Target, a nucleotidyltransferase domain-containing protein from Bacteroidota: MTMQIPDKVKKQIKIHDPEAQVILFGSRARGDYHTDSDWDFLILVSDHLFSKAFKYQLWDELYQLELQYDVVITGLIHAKGEWAKRKITPLYESIAKDGIEA

Starting minibinder, 70 residues: QNRAKEEAIELEIVLNAKERIAYQLKFSEEMIDNVADKFSDEELRELIEISRGSPRELREAIAELLLRKQ

A model of the two together, with the target as the first chain:
Amino acid sequence: MTMQIPDKVKKQIKIHDPEAQVILFGSRARGDYHTDSDWDFLILVSDHLFSKAFKYQLWDELYQLELQYDVVITGLIHAKGEWAKRKITPLYESIAKDGIEA
Amino acid sequence: QNRAKEEAIELEIVLNAKERIAYQLKFSEEMIDNVADKFSDEELRELIEISRGSPRELREAIAELLLRKQ
């Protein structure tokens, strides 16, 4: 069975935080992408697990997927509580409108 | 305005990419946190334009700028 990029990202992230939310956004979520478009993900991790070191660890996981599948993955990594405080930002609104939970 | 909102989103993506590329280039955590030289407004505008077209070009441009500023 061939897993899609969002499924692969979700699988790797949830190894480190089973309660993480992985949300596809950007052109691939809207459906107006090109072959070379990046895969944009908002990754919301548990507050008690978040640290810069944890974020860098997750970026390493994404980098391995990029190498393996020859794609560009943008990963915006936030603690759930901190992200909730950003409700007024254009990025929050855009993802709320068009994001797709993986 | 839609353009202002679009630009704000692209800026967040550019700034996220800056930190990630600095980490991948093995900058110390202190250097990443305490980058004395923020990208200039001109550099950020150029990166935002590149981000609209090519994610690979964006990463290459960021890496080049970071290495020049190191």

The site on the target combines a helical face, carrying Lys52, Lys55, Tyr56, Trp59, Asp60 and Glu66, with strand residues from Val72 to Leu76. Around these lie Asp38 and Asp70, in loops, and a helical patch that includes Arg86, Pro90, Leu91 and Glu93. The binder meets this surface with its first, second and fourth helices.

All structures and outcomes here are computed rather than measured, so real binding may differ. Each design makes one edit to the parent sequence, meaning the best sequence so far.

## Glycine at position 20

What does Arg20Gly do in the binder's first helix? It brings a large predicted loss, and the parent sequence stays. Arg20 lies against the target's Trp59, forms a salt bridge with Glu66 and hydrogen-bonds to the backbone of Ile73. Glycine has no side chain for any of this, and the binder can no longer be placed with confidence. Glycine's tendency to loosen helices may add to the cost.

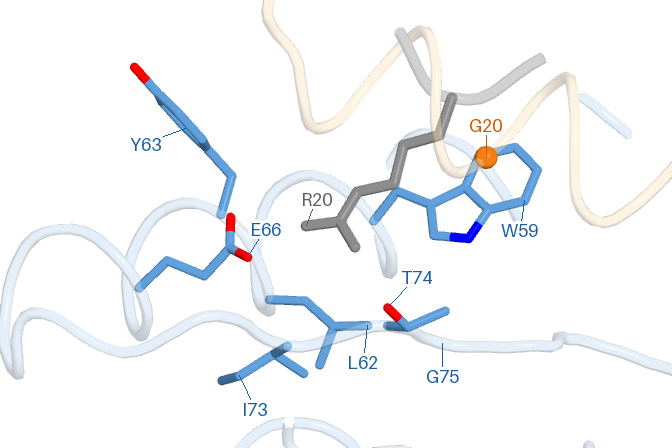
Arg20Gly near the target's Trp59, Glu66 and Ile73, with the old side chain in gray, the new one in orange and target residues in blue. In every panel, a dashed line is a polar contact in that particular model; some don't hold up in repeat predictions, and the text doesn't count them.

## Valine at position 12

How does Glu12Val, also in the first helix, fare? Computed binding goes down sharply, so the edit is dropped. Glu12 rests against the target's Leu91, near the positive Arg86, whereas the valine design has no reliable placement. Valine might seem a natural partner for leucine, but it is shorter, uncharged and less suited to a helix, any of which could matter.

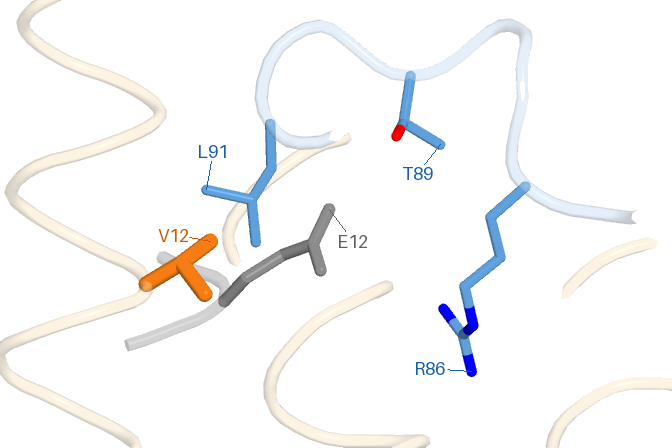
Glu12Val beside the target's Arg86, Thr89 and Leu91.

## Serine at position 1

What follows from Gln1Ser, in the loop that begins the binder? The edit is expected to enhance affinity, and it joins the parent sequence. Neither glutamine nor serine keeps a steady contact with the target, so the interface offers no explanation. Serine often caps the start of a helix, which is one possible reason.

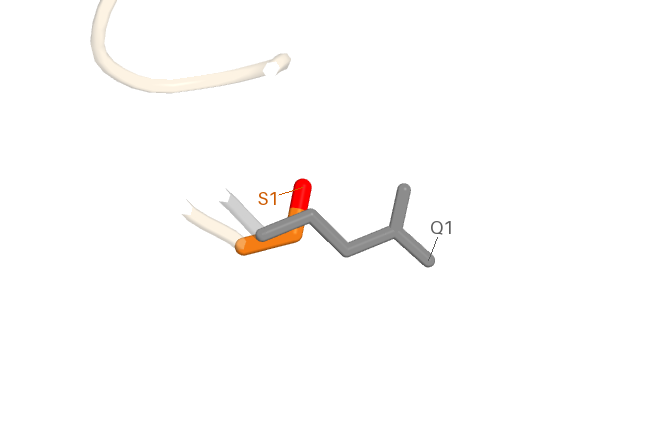
Gln1Ser, with no target residue close enough to be drawn.

## Phenylalanine at position 19

What happens with Glu19Phe in the first helix? It is predicted to diminish binding greatly and is not kept. Glu19 forms a salt bridge with the target's Lys55, hydrogen-bonds to Tyr56 and nestles against Tyr56 and Trp59. Phenylalanine only grazes Trp59. Elsewhere, the binder's Tyr23, Gln24 and Arg59 gain packing while its Ile32 leaves the target's Tyr56. Despite the aromatic surroundings, this spot seems to need the polar bonds that glutamate supplies.

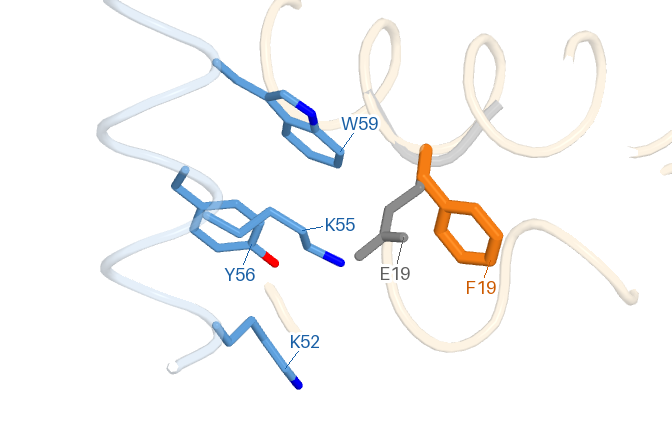
Glu19Phe among the target's Lys52, Lys55, Tyr56 and Trp59.

## Lysine at position 55

Does Pro55Lys, in the fourth helix, make a difference? Computed binding holds about level, and the parent sequence keeps proline. Proline touches the target's Asp38 and Val72. Lysine stays against Asp38 and forms a salt bridge with it, but gives up Val72, and the binder's Glu29 loses a salt bridge to the target's Lys52. The gains and losses may roughly cancel.

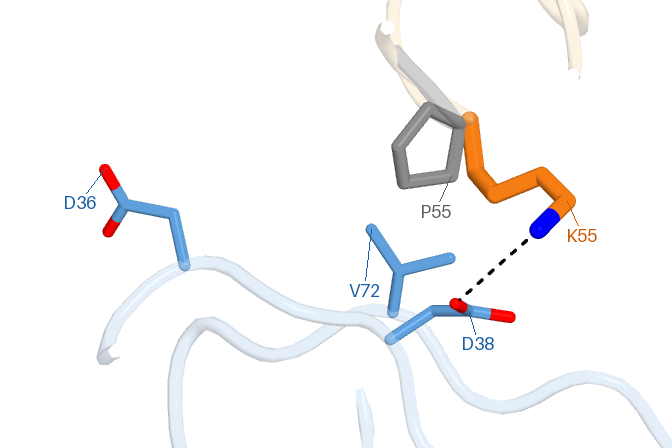
Pro55Lys near the target's Asp36, Asp38 and Val72.

## Arginine at position 16

What is the effect of Asn16Arg in the first helix? The result is a large predicted loss, and asparagine stays. Asn16 hydrogen-bonds to the backbone of the target's Gly75 and touches Leu76. Arginine still reaches Leu76, but it loses the backbone bond and brings a positive charge close to the target's Arg86. The binder's Glu19 also parts from the target's Tyr56, while its Tyr23 and Arg59 gain some packing. Charge repulsion and the lost hydrogen bonds probably outweigh that packing.

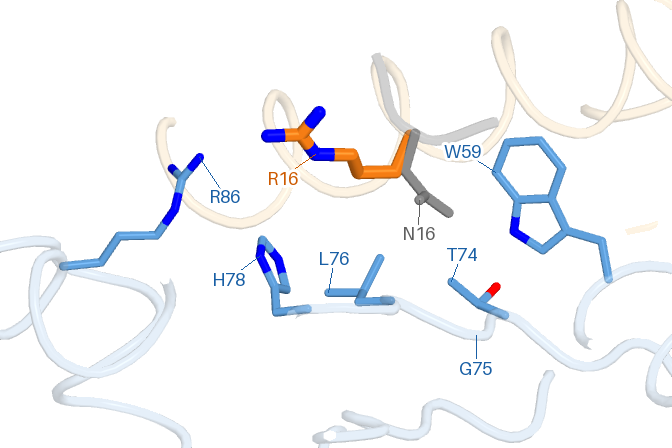
Asn16Arg near the target's Gly75, Leu76 and Arg86.

## Isoleucine at position 7

Does Glu7Ile, early in the first helix, change anything? Predicted affinity is essentially unchanged, and the edit is left out. Neither side chain makes lasting contact with the target, which fits a position with little part in recognition.

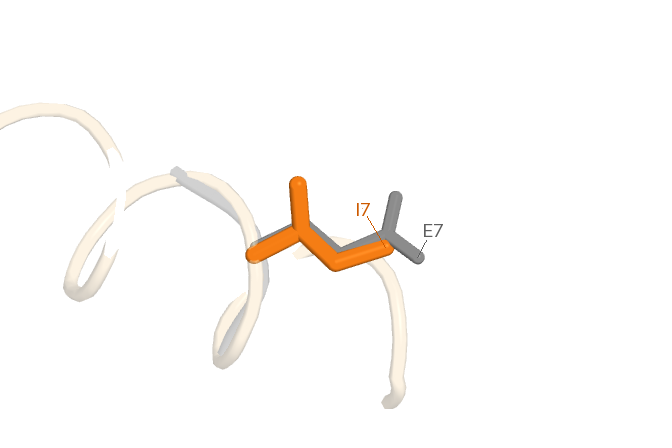
Glu7Ile, with no target residue within drawing range.

## Glutamine at position 59

How does the binder respond to Arg59Gln in its fourth helix? The edit is expected to reduce affinity severely and is discarded. Like the binder's Arg20, Arg59 forms a salt bridge with the target's Glu66 and a hydrogen bond to the Ile73 backbone. With glutamine, the arrangement of the complex becomes uncertain. Glutamine can donate hydrogen bonds, so the missing ingredient is probably arginine's charge, its reach or both.

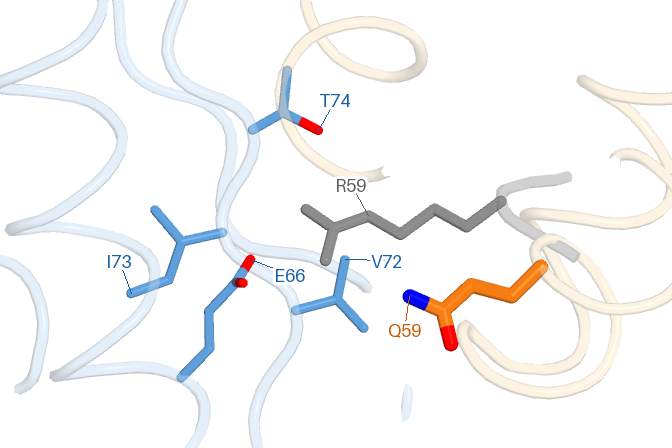
Arg59Gln, laid onto the earlier design's pose, near the target's Glu66, Val72, Ile73 and Thr74.

## Isoleucine at position 18

What comes of Lys18Ile in the first helix? It is predicted to boost binding, and the parent sequence now carries Gln1Ser + Lys18Ile. Neither lysine nor isoleucine engages the target steadily. Some packing even disappears: that of the binder's Glu19 and Ile32 with the target's Tyr56, and of its Glu29 with the target's Lys52. The contacts do not explain the result, though isoleucine might help the binder's own fold.

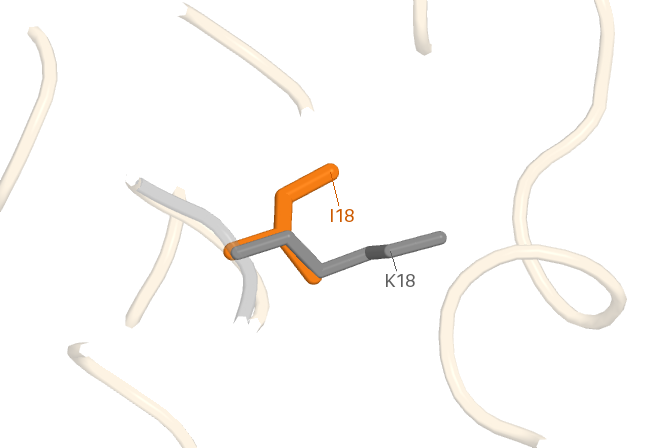
Lys18Ile, with no target residue near enough to show.

## Histidine at position 32

What does Ile32His do in the second helix? Computed binding goes down, so isoleucine remains. Ile32 only brushes the target's Tyr56, whereas histidine presses against it and adds a hydrogen bond. The binder's Glu19 also regains packing with that tyrosine. These additions cannot account for a predicted loss, and it may be that isoleucine serves the binder's own structure better.

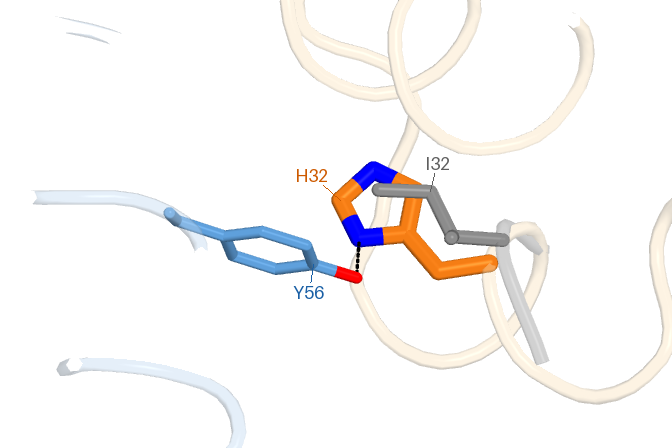
Ile32His beside the target's Tyr56.

## Glutamine at position 29

Does Glu29Gln, in the second helix, shift the prediction? Computed binding hardly moves, and the edit is not adopted. Glu29 has no steady target contact in the current parent sequence, while glutamine touches and hydrogen-bonds to the target's Tyr56. Meanwhile the binder's Glu19 loses its own hydrogen bond to that tyrosine, and its Glu12 loses a salt bridge that the parent sequence makes with the target's Arg86. This looks like an even trade.

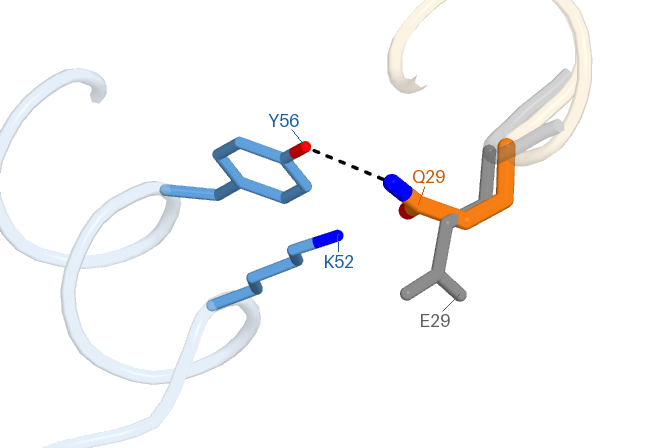
Glu29Gln near the target's Lys52 and Tyr56.

## Isoleucine at position 29

What about Glu29Ile, a nonpolar choice at the same place? There is no clear predicted gain or loss, so glutamate stays. Unlike glutamate, isoleucine leans on the target's Tyr56, and the binder's Glu19 packs there too. The salt bridge from the binder's Glu12 to the target's Arg86 is lost again. Extra contact with the tyrosine appears to bring no net benefit.

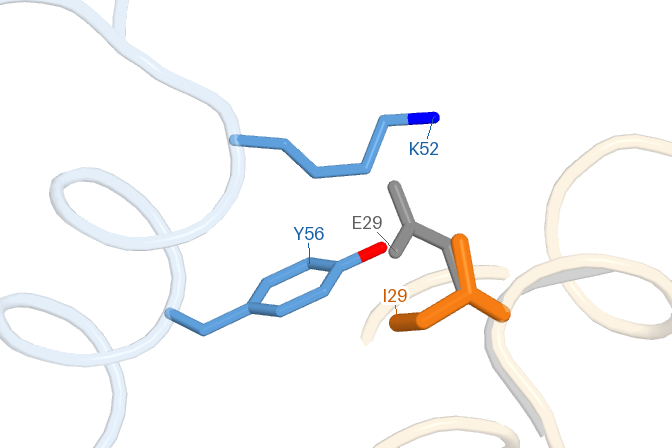
Glu29Ile near the target's Lys52 and Tyr56.

## Aspartate at position 29

And Glu29Asp, which keeps the charge on a shorter side chain? Expected affinity is about the same, and the parent sequence stands. Aspartate, like glutamate, has no steady partner on the target. With acidic, neutral polar and nonpolar residues faring alike, position 29 appears permissive.

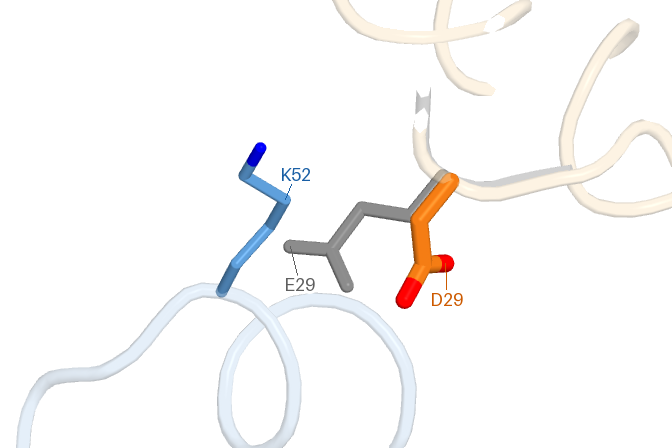
Glu29Asp near the target's Lys52.

## Alanine at position 33

What is the result of Asp33Ala in the second helix? Computed binding stays much as it was, and the edit is not carried forward. Asp33 forms a salt bridge with the target's Lys52, which alanine merely skims. That bridge seems to contribute little, as is common for charge pairs exposed to water.

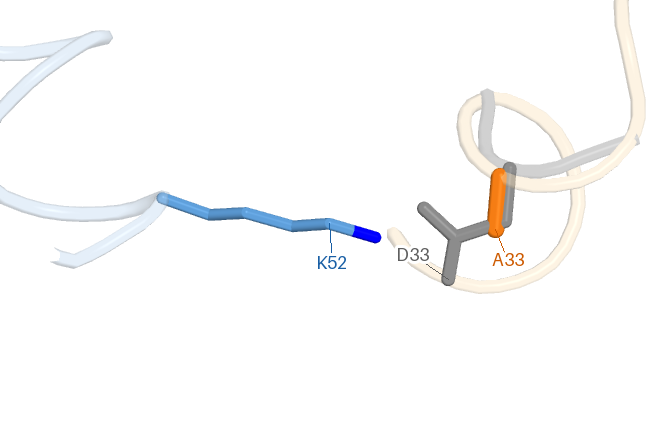
Asp33Ala beside the target's Lys52.

## Arginine at position 24

How does Gln24Arg fare in the first helix? It makes little predicted difference, so glutamine is retained. Gln24 makes only glancing contact with the target's Tyr63, while the longer arginine settles against it. The binder's Glu12 loses its salt bridge to the target's Arg86, which may offset any benefit.

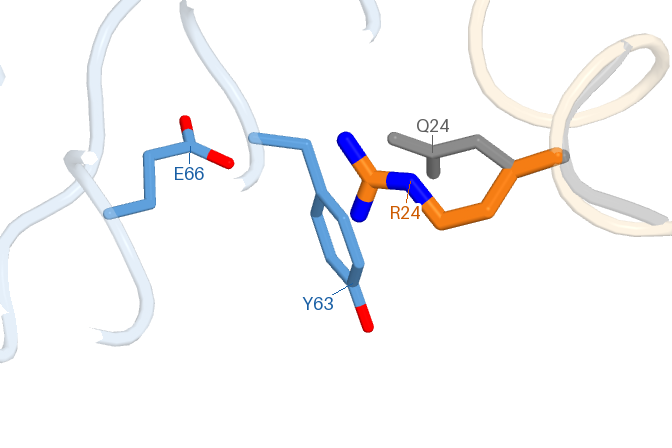
Gln24Arg near the target's Tyr63 and Glu66.

## Asparagine at position 33

Does Asp33Asn, which removes the charge but keeps the shape, matter? Predicted affinity remains about level, and aspartate stays. The salt bridge to the target's Lys52 becomes a hydrogen bond. Together with the alanine design, this suggests that the position needs neither a charge nor a polar bond.

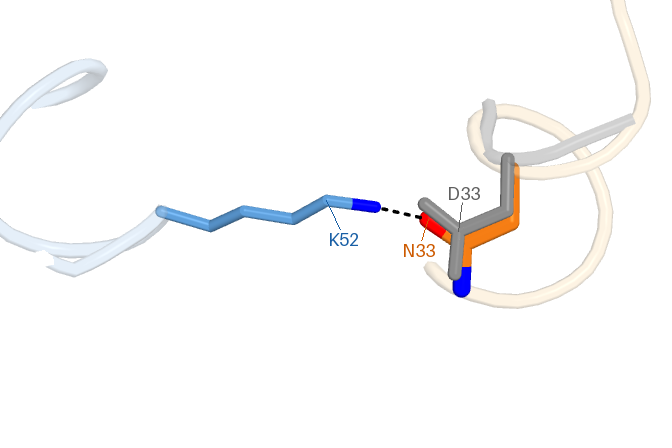
Asp33Asn beside the target's Lys52.

## Valine at position 55

What does Pro55Val do in the fourth helix? Computed binding goes down steeply, and the edit is set aside. Proline sits against the target's Asp38 and Val72, but the valine design yields no dependable complex to compare. Since lysine is tolerated, proline itself does not seem essential. Valine branches close to the backbone and cannot pair with Asp38, so it may fit poorly while offering nothing in return.

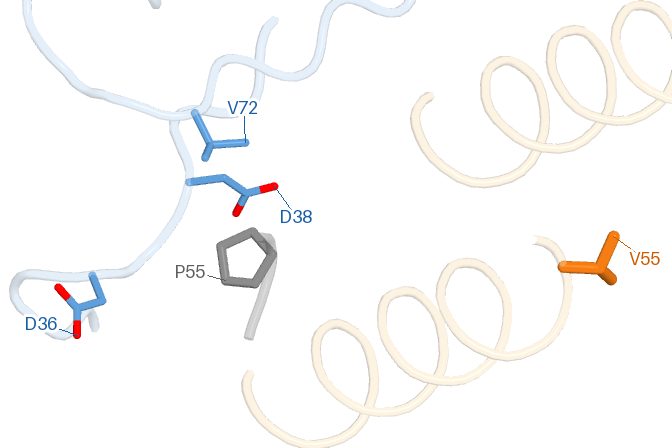
Pro55Val, laid onto the earlier design's pose, near the target's Asp36, Asp38 and Val72.

## Tryptophan at position 23

What happens with Tyr23Trp in the first helix? Expected affinity scarcely changes, and the parent sequence keeps tyrosine. Tyr23 lies against the target's Tyr56 and Asp60 and hydrogen-bonds to Asp60. Tryptophan preserves the Tyr56 contact and the hydrogen bond but not the packing with Asp60, while the binder's Glu19 gains packing with the target's Tyr56. Either aromatic hydrogen-bond donor seems to serve.

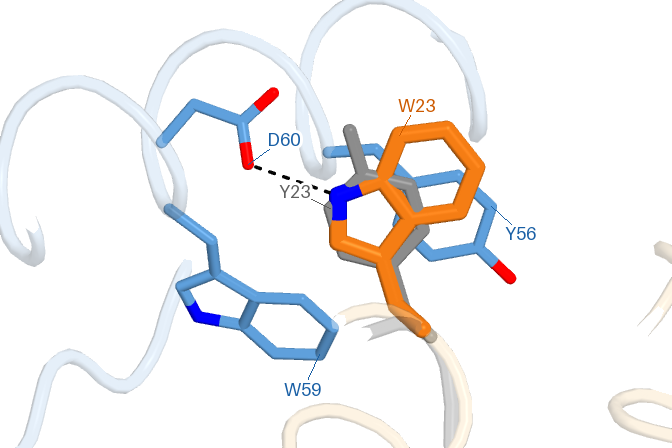
Tyr23Trp among the target's Tyr56, Trp59 and Asp60.

## What this target wants

The best design overall carries Gln1Ser + Lys18Ile. It shows a large predicted gain over the start and a confidently modelled interface, although neither edited residue steadily touches the target.

Final sequence: SNRAKEEAIELEIVLNAIERIAYQLKFSEEMIDNVADKFSDEELRELIEISRGSPRELREAIAELLLRKQ

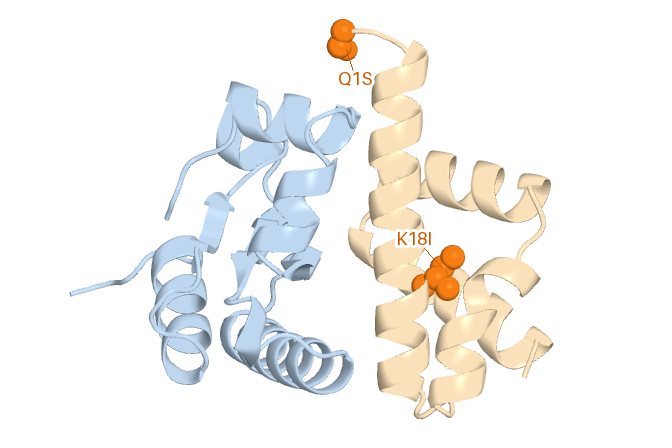
The whole final complex, with the target in pale blue, the binder in pale orange and the side chains that differ from the start as orange spheres.

The predictions favor long, positive side chains at binder positions 20 and 59, where arginines reach the target's Glu66 and Ile73 backbone. They also favor asparagine at 16 for the target's Gly75 backbone, glutamate at 19 for its Lys55 and Tyr56, and glutamate at 12 beside its Leu91 and Arg86. Binder position 23 accepts tyrosine or tryptophan as a donor to the target's Asp60, and position 55 accepts proline or lysine.

The binder's Lys5, Ala8 and Ile9 cover the target's Pro90 patch, and its Arg56 meets the target's Asp70 and Val72, but these positions are untested. Binder positions 7, 24, 29 and 33 tolerate the edits tried. Away from direct contact, serine at 1 and isoleucine at 18 are favored.

The predictions argue against glycine at 20, glutamine at 59, phenylalanine at 19, valine at 12 or 55, histidine at 32, and arginine at 16, close to the target's Arg86. Across these designs, preserving the central polar contacts serves computed binding better than adding contacts around the edge.